The starting design is a nanobody modelled against a DUF3077 domain-containing protein from Pseudomonas, possibly a single domain of it. All structures and binding outcomes here are computed, and none has been measured.

Target: MFTTAFTTFIEEQINLAEQKLHNGKSARLDDVAFGKLGFYLALRRVLEGTSTPEDLGLIEAVNDTLQALKLLDNDETFLAGIKQ

Starting nanobody: QVQLVESGGGLVQAGGSLRLACIASGRTSSIKRMAWFRQAPGKEREFVAAIIFRLGLKYYGESVKGRFTISRDNAKNTVYLQMNRLKPEDTAVYFCAADDSPGGNVFDEEGYDFWGQGTQVTVSS

Here is the predicted structure of the unmutated complex.
């Protein structure tokens, strides 16, 4: 179980990105919003347990990067601080 | 190529606790997630809990949330299920399952390639 604050943050980011894509002026996509939506949707699916292998790969790559940067210990995940 | 052995089952009175263990052997370095399922007499197999190793994420079935805890011994290829405040409805054979190529829904038994033989848990009233 993830905290209400974190879950709320994820839903807010999804809603924000969807609004930016929905309010597009033409056939052109807001590439930044599209990228963010993809990430937050993947993260939501991982947290819910309904992810694809590609979703897991994406989220694991983020965690591996944080470990390589020494922002996390090698046995730590950026999701471990979230109560379940 | 991966073998799973459950232990810790037995008879316990309602309100009691049990701790199940699942020990993996063989090509265990490929295991990405492990889960517990259970099957009561006359019922379909039911998801109990799962853990994804790399991300440390844990998932629980609604009927056990708050009472059961899944955990992993990082130094061993062992996953535990701590079962507290047991009810007669928890009576079932508990199966350990594992997957080395995680895909799709963690709750679906079809997503797990390796299975233990099960351990009986009986909760008397």
């Amino acid at each position: 179980m993830f905290t209400t604050a974190f879950t709320t943050f994820i839903e807010e980011q999804i809603n924000l990105a969807e609004q930016k894509l929905h309010n597009g002026k033409s056939a052109r996509l807001d590439d930044v919003a599209f990228g963010k939506l993809g990430f937050y949707l993947a993260l939501r699916r991982v947290l819910e347990g309904t992810s694809t292998p590609e979703d897991l790969g994406l989220i694991e790559a983020v965690n591996d990067t944080l470990q390589a940067l020494k922002l996390l210990d090698n046995d730590e995940t950026f999701l471990a601080g979230i109560k379940q | 190529q991966v073998q799973l052995v459950e232990s810790g089952g037995g008879l316990v009175q309602a309100g009691g606790s049990l701790r199940l263990a699942c020990i993996a052997s063989g090509r265990t370095s490929s295991i990405k997630r492990m889960a517990w399922f259970r099957q009561a007499p006359g019922k379909e197999r039911e998801f109990v809990a799962a853990i994804i190793f790399r991300l440390g994420l844990k998932y629980y079935g609604e009927s056990v949330k708050g009472r059961f805890t899944i955990s992993r011994d990082n130094a061993k290829n062992t996953v535990y299920l701590q079962m507290n405040r047991l009810k007669p409805e928890d009576t079932a054979v508990y199966f350990c399952a594992a997957d080395d190529s995680p895909g799709g829904n963690v709750f679906d038994e079809e997503g797990y390639d390796f299975w233990g033989q099960g351990t009986q848990v009986t909760v008397s009233s």

Numbering is sequential along each chain, without an antibody scheme. In the binder's CDR2, R54 forms salt bridges with target E60 and D64, while L55 packs against target I59, E60 and L79 and hydrogen-bonds through its backbone to T77. Binder L57 rests on target F2, V46 and L79, and binder K58 on target Q84. Binder Y59 hydrogen-bonds to the backbone of target V46 and lies against E48 and G49. In CDR3, G104 and V106 pair backbone to backbone with target S51 and G49, respectively, and F107 also covers G49.

Each variant is made from, and compared with, the best design so far, called the working design.

## Variant 1: positions 57, 59 and 107

With L57G, Y59E and F107P, predicted affinity falls sharply, and no reliable pose emerges. The substitutions remove the leucine from its hydrophobic patch and the aromatic rings from target G49. Any of these losses could be responsible.

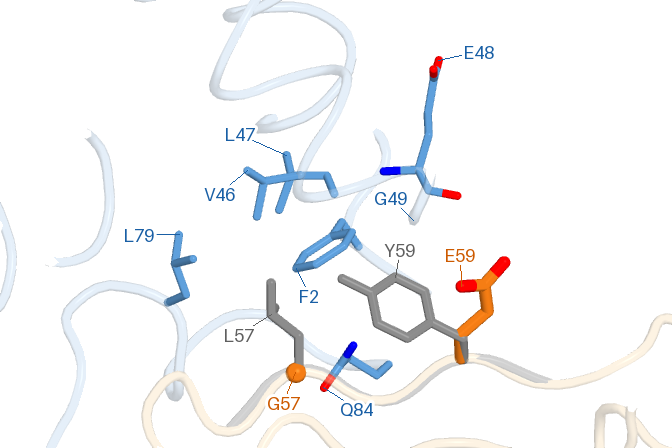
L57G and Y59E laid onto the earlier pose near target F2, V46 and G49, with old side chains gray, new ones orange and target residues blue. Throughout, dashed lines are the polar contacts of just the one model drawn; the text counts only contacts that most of the models share.

## Variant 2: positions 102 and 104

The P102T and G104K variant scores below the working design. Binder P102 only grazed target P53 and L56, while G104 paired with S51. Replacing proline and glycine may reshape CDR3, but the new pose is too uncertain to tell.

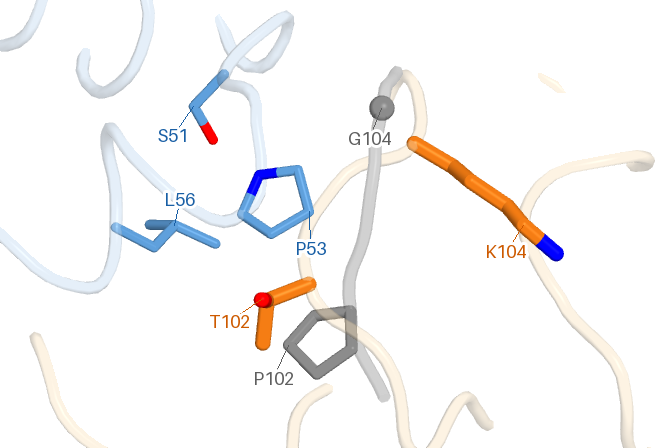
G104K and P102T near target S51, P53 and L56.

## Variant 3: positions 105 and 106

N105L with V106T is expected to give a much weaker binder, whose placement is unresolved. Binder N105 made little contact, whereas V106 both bonded to and packed against target G49. Threonine's polarity may suit that packing less well, though leucine could also be at fault.

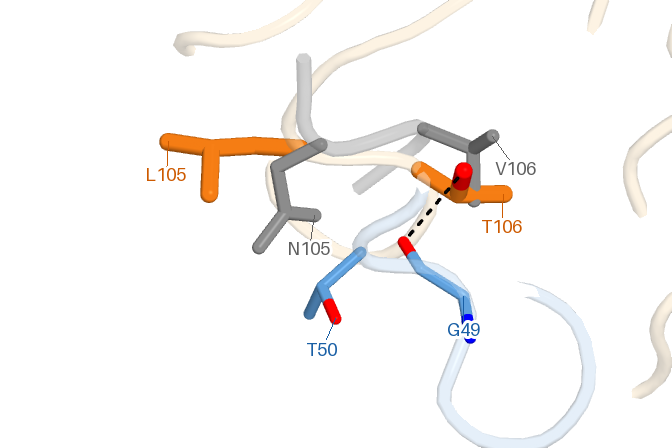
N105L and V106T near target G49 and T50.

## Variant 4: positions 54 and 102

Predicted affinity falls steeply with R54T and P102L. No dependable pose is available, but neutral threonine cannot reproduce the salt bridges to target E60 and D64, a plausible cost alongside losing the proline.

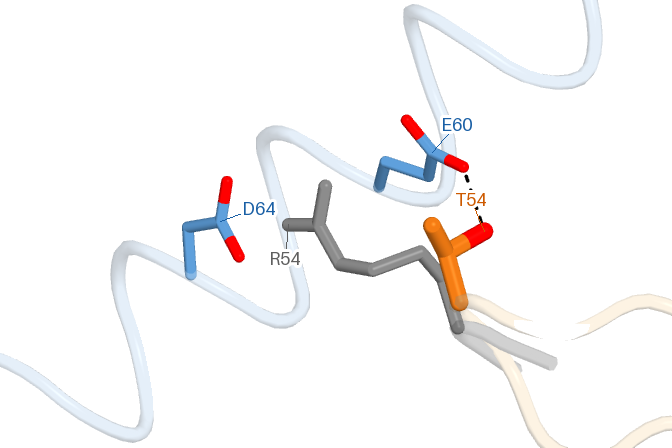
R54T near target E60 and D64.

## Variant 5: positions 54 and 57

R54W and L57P together score far below the working design and yield no trustworthy pose. Tryptophan offers the target's acidic pair no charge, while proline constrains CDR2 and replaces the leucine that reached target F2, V46 and L79.

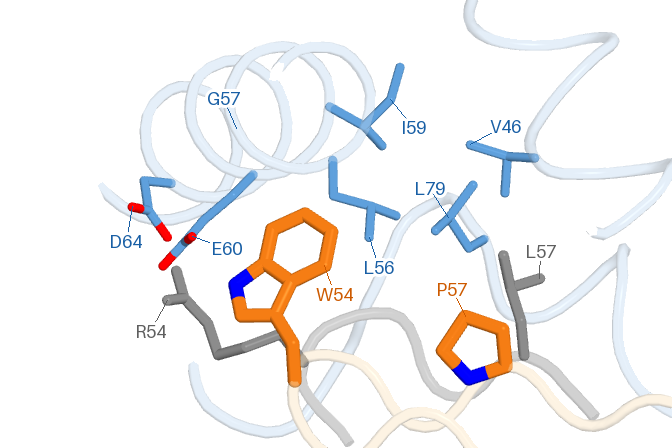
R54W and L57P near target V46, E60, D64 and L79.

## Variant 6: position 57

L57Q alone makes predicted affinity fall sharply. The pose is uncertain, but glutamine is similar in size to leucine, suggesting that the patch of target F2, V46 and L79 needs a largely nonpolar partner.

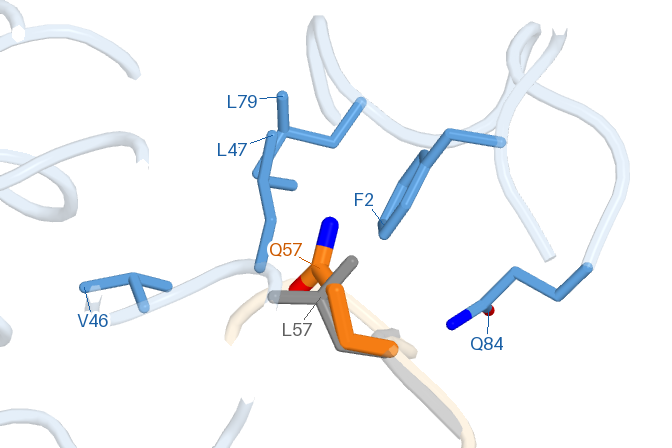
L57Q laid onto the earlier pose near target F2, V46 and L79.

## Variant 7: positions 56, 102 and 106

The combination of G56H, P102I and V106Q is expected to be a far weaker binder. Binder G56 and P102 were marginal contacts, while V106 lay against target G49. Without a credible pose, the effects cannot be separated.

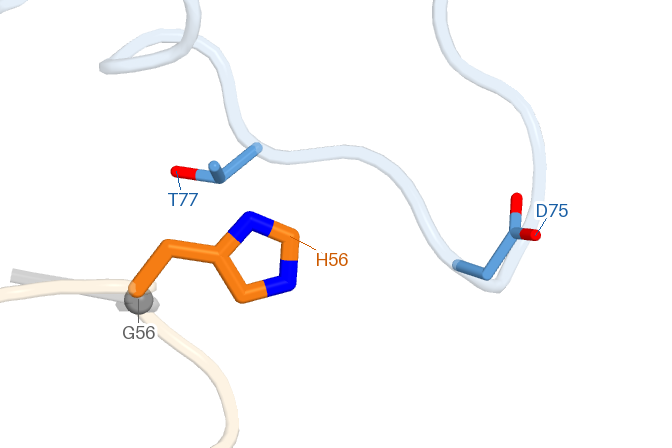
G56H near target D75 and T77.

## Variant 8: positions 59 and 106

Y59N with V106P scores far below the working design, with no settled pose. Asparagine probably cannot match tyrosine's reach to target V46, and proline lacks the backbone NH that may support pairing with target G49.

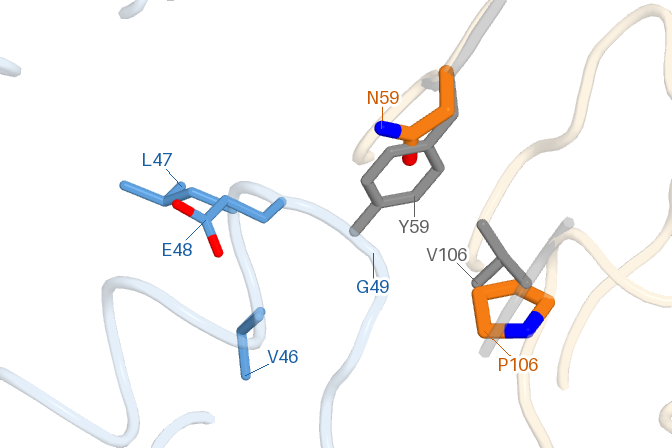
Y59N and V106P laid onto the earlier pose near target V46 to G49.

## Variant 9: positions 57, 58 and 107

With L57W, K58T and F107R, predicted affinity rises, and all three are carried forward. Binder W57 keeps leucine's contacts with target F2 and L79, leaves V46, reaches L47, I82 and Q84, and hydrogen-bonds to the L47 backbone. Its indole offers both a broad nonpolar face and a hydrogen-bond donor.

Binder T58 hydrogen-bonds to target Q84, where lysine only packed. Binder R107 trades packing on target G49 for a hydrogen bond to the E48 backbone, and binder R54 gains one to target Q67. No substitution can be credited individually.

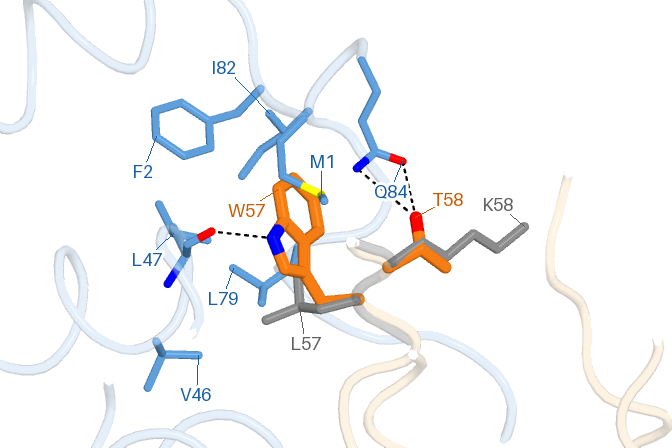
L57W and K58T near target F2, L47, L79, I82 and Q84.

## Variant 10: position 56

G56K scores above the working design and is retained. Glycine scarcely reached target T77, whereas lysine packs against it and hydrogen-bonds to the backbone of D75. Its long chain and terminal amine seem well matched to this target loop.

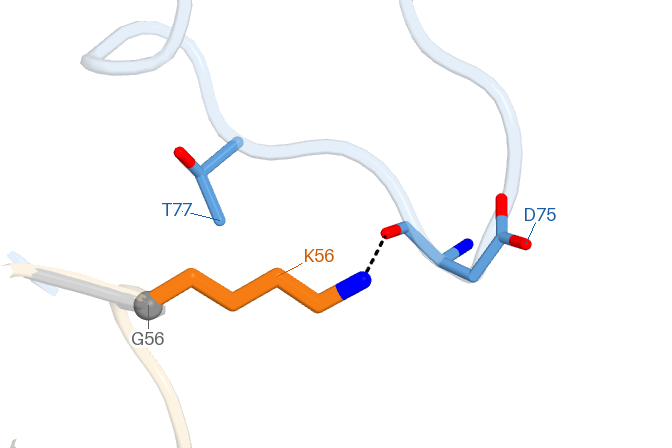
G56K near target D75 and T77.

## Variant 11: positions 52 and 101

I52L with S101R is expected to give a stronger binder, and both are kept. Either residue at binder position 52 only brushes target V46 and L56, and neither at 101 makes steady contact. Binder P102 shifts its packing from target L56 to P53, but the contacts do not clearly explain the gain.

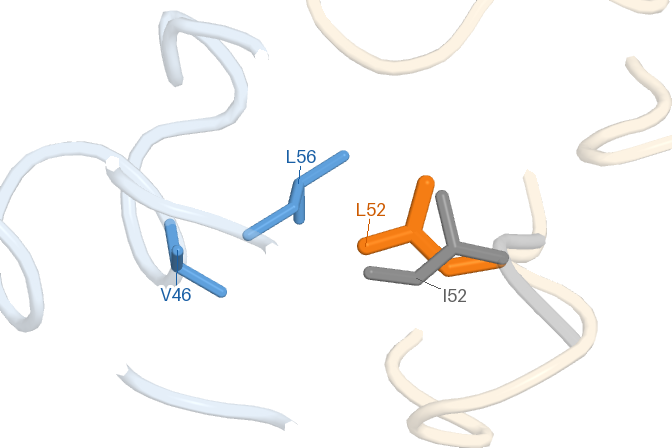
I52L near target V46 and L56.

## Variant 12: positions 52 and 54

Predicted affinity falls with the reversion L52I and R54N. Binder N54 packs against and hydrogen-bonds to target E60, but the salt bridges to E60 and D64 disappear, a likely cost. Binder P102 also slips back to target L56, and the reversion may share responsibility.

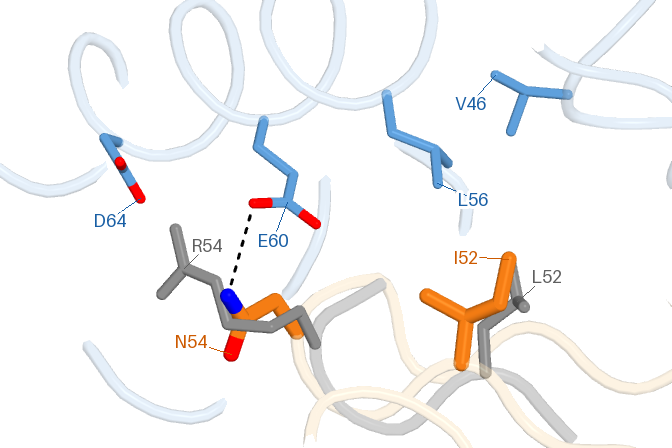
R54N and L52I near target V46, L56, E60 and D64.

## Variant 13: positions 55, 59 and 104

L55R, Y59P and G104N score far below the working design and leave the pose undetermined. Arginine brings charge to where leucine met target I59 and L79, proline removes tyrosine's contacts, and asparagine may strain the pairing with target S51.

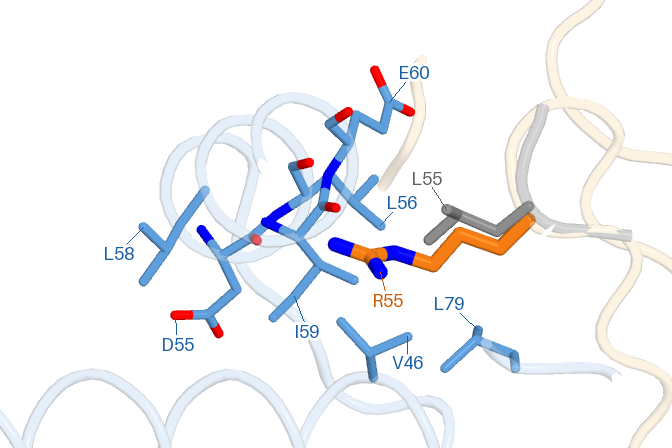
L55R laid onto the earlier pose near target I59, E60 and L79.

## Variant 14: positions 55, 104 and 105

The variant with L55I, G104Y and N105V is expected to be a much weaker binder. Yet binder I55 keeps leucine's contacts, Y104 preserves the bond to target S51 and adds packing on P53, and position 105 remains peripheral. The contacts leave the loss unexplained.

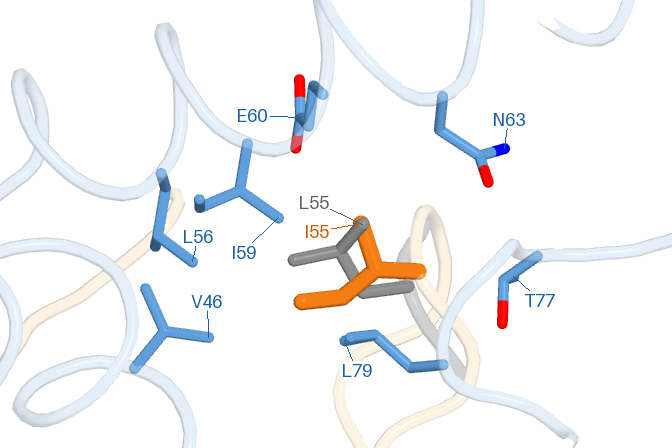
L55I near target I59, E60, T77 and L79.

## Variant 15: positions 55 and 104

L55Y and G104T make predicted affinity fall sharply. Binder T104 still pairs with target S51, but Y55 abandons target I59 and L79 to lie against E60, N63 and T77. Binder K56 loses its contacts and W57 its bond to target L47, suggesting a disturbance across CDR2.

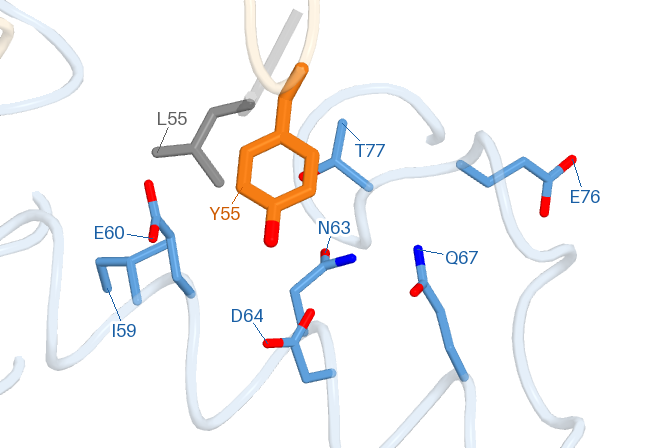
L55Y near target I59, E60, N63 and T77.

## Variant 16: positions 55 and 104

L55I paired with G104L scores below the working design. Binder I55 retains target T77 and L79 but loses I59 and E60, while L104 forfeits the backbone bond to target S51. Either change could matter.

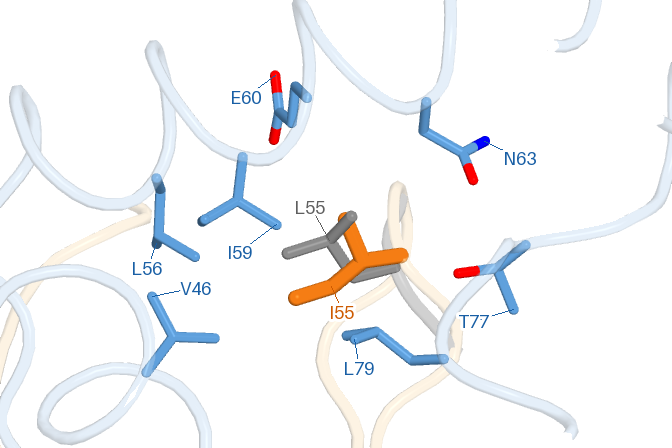
L55I near target I59, E60, T77 and L79.

## Variant 17: position 55

On its own, L55Y is expected to give a far weaker binder. The pose shifts, and tyrosine meets target L56 and hydrogen-bonds to E60 while losing I59, T77 and L79. Binder K56 and W57 again lose their hydrogen bonds, although W57 finds other packing. The ring probably fits leucine's site poorly, which could also account for variant 15.

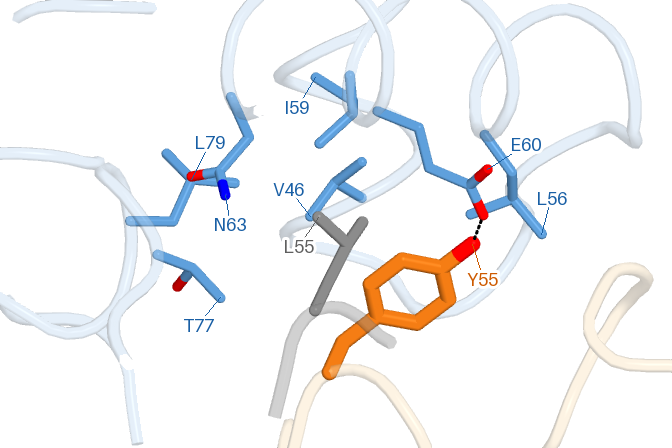
L55Y near target L56, I59, E60 and L79.

## Variant 18: position 52

Predicted affinity falls steeply with L52G, and no convincing pose remains. Leucine made only light contact with target V46 and L56, so its role may be to support the shape of CDR2.

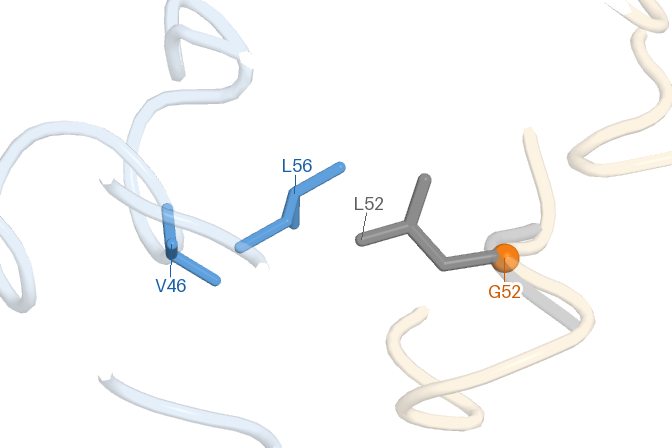
L52G laid onto the earlier pose near target V46 and L56.

## What the predictions favor

The best design is variant 11, carrying I52L, G56K, L57W, K58T, S101R and F107R. It scores far above the start, with moderate confidence in its modelled interface.

Final nanobody: QVQLVESGGGLVQAGGSLRLACIASGRTSSIKRMAWFRQAPGKEREFVAAILFRLKWTYYGESVKGRFTISRDNAKNTVYLQMNRLKPEDTAVYFCAADDRPGGNVRDEEGYDFWGQGTQVTVSS

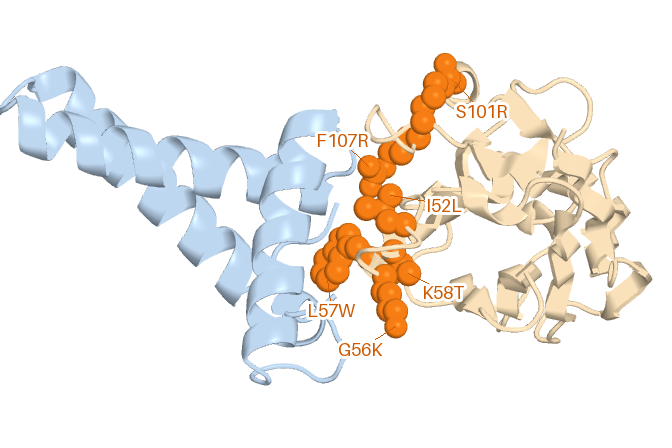
The final complex, with the target pale blue, the binder pale orange and side chains that differ from the start as orange spheres.

The predictions favor an interface carried mainly by the binder's CDR2: arginine at 54 facing target E60 and D64, leucine at 55 against I59 and L79, and lysine at 56 reaching D75 and T77. Binder position 57 suits a large, mostly nonpolar residue, with tryptophan spanning target L47, L79 and I82. The best design also has T58 bonded to target Q84 and Y59 to the V46 backbone.

In CDR3, the favored arrangement keeps P102 against target P53, G104 and V106 paired with the target backbone, and R107 bonded to the E48 backbone, although none of these positions is tested alone. The clearest substitutions to avoid are glycine at binder position 52, tyrosine at 55 and glutamine at 57. Replacing binder R54, Y59, P102, G104 or V106 also accompanies lower predicted affinity, though always in combination with other changes.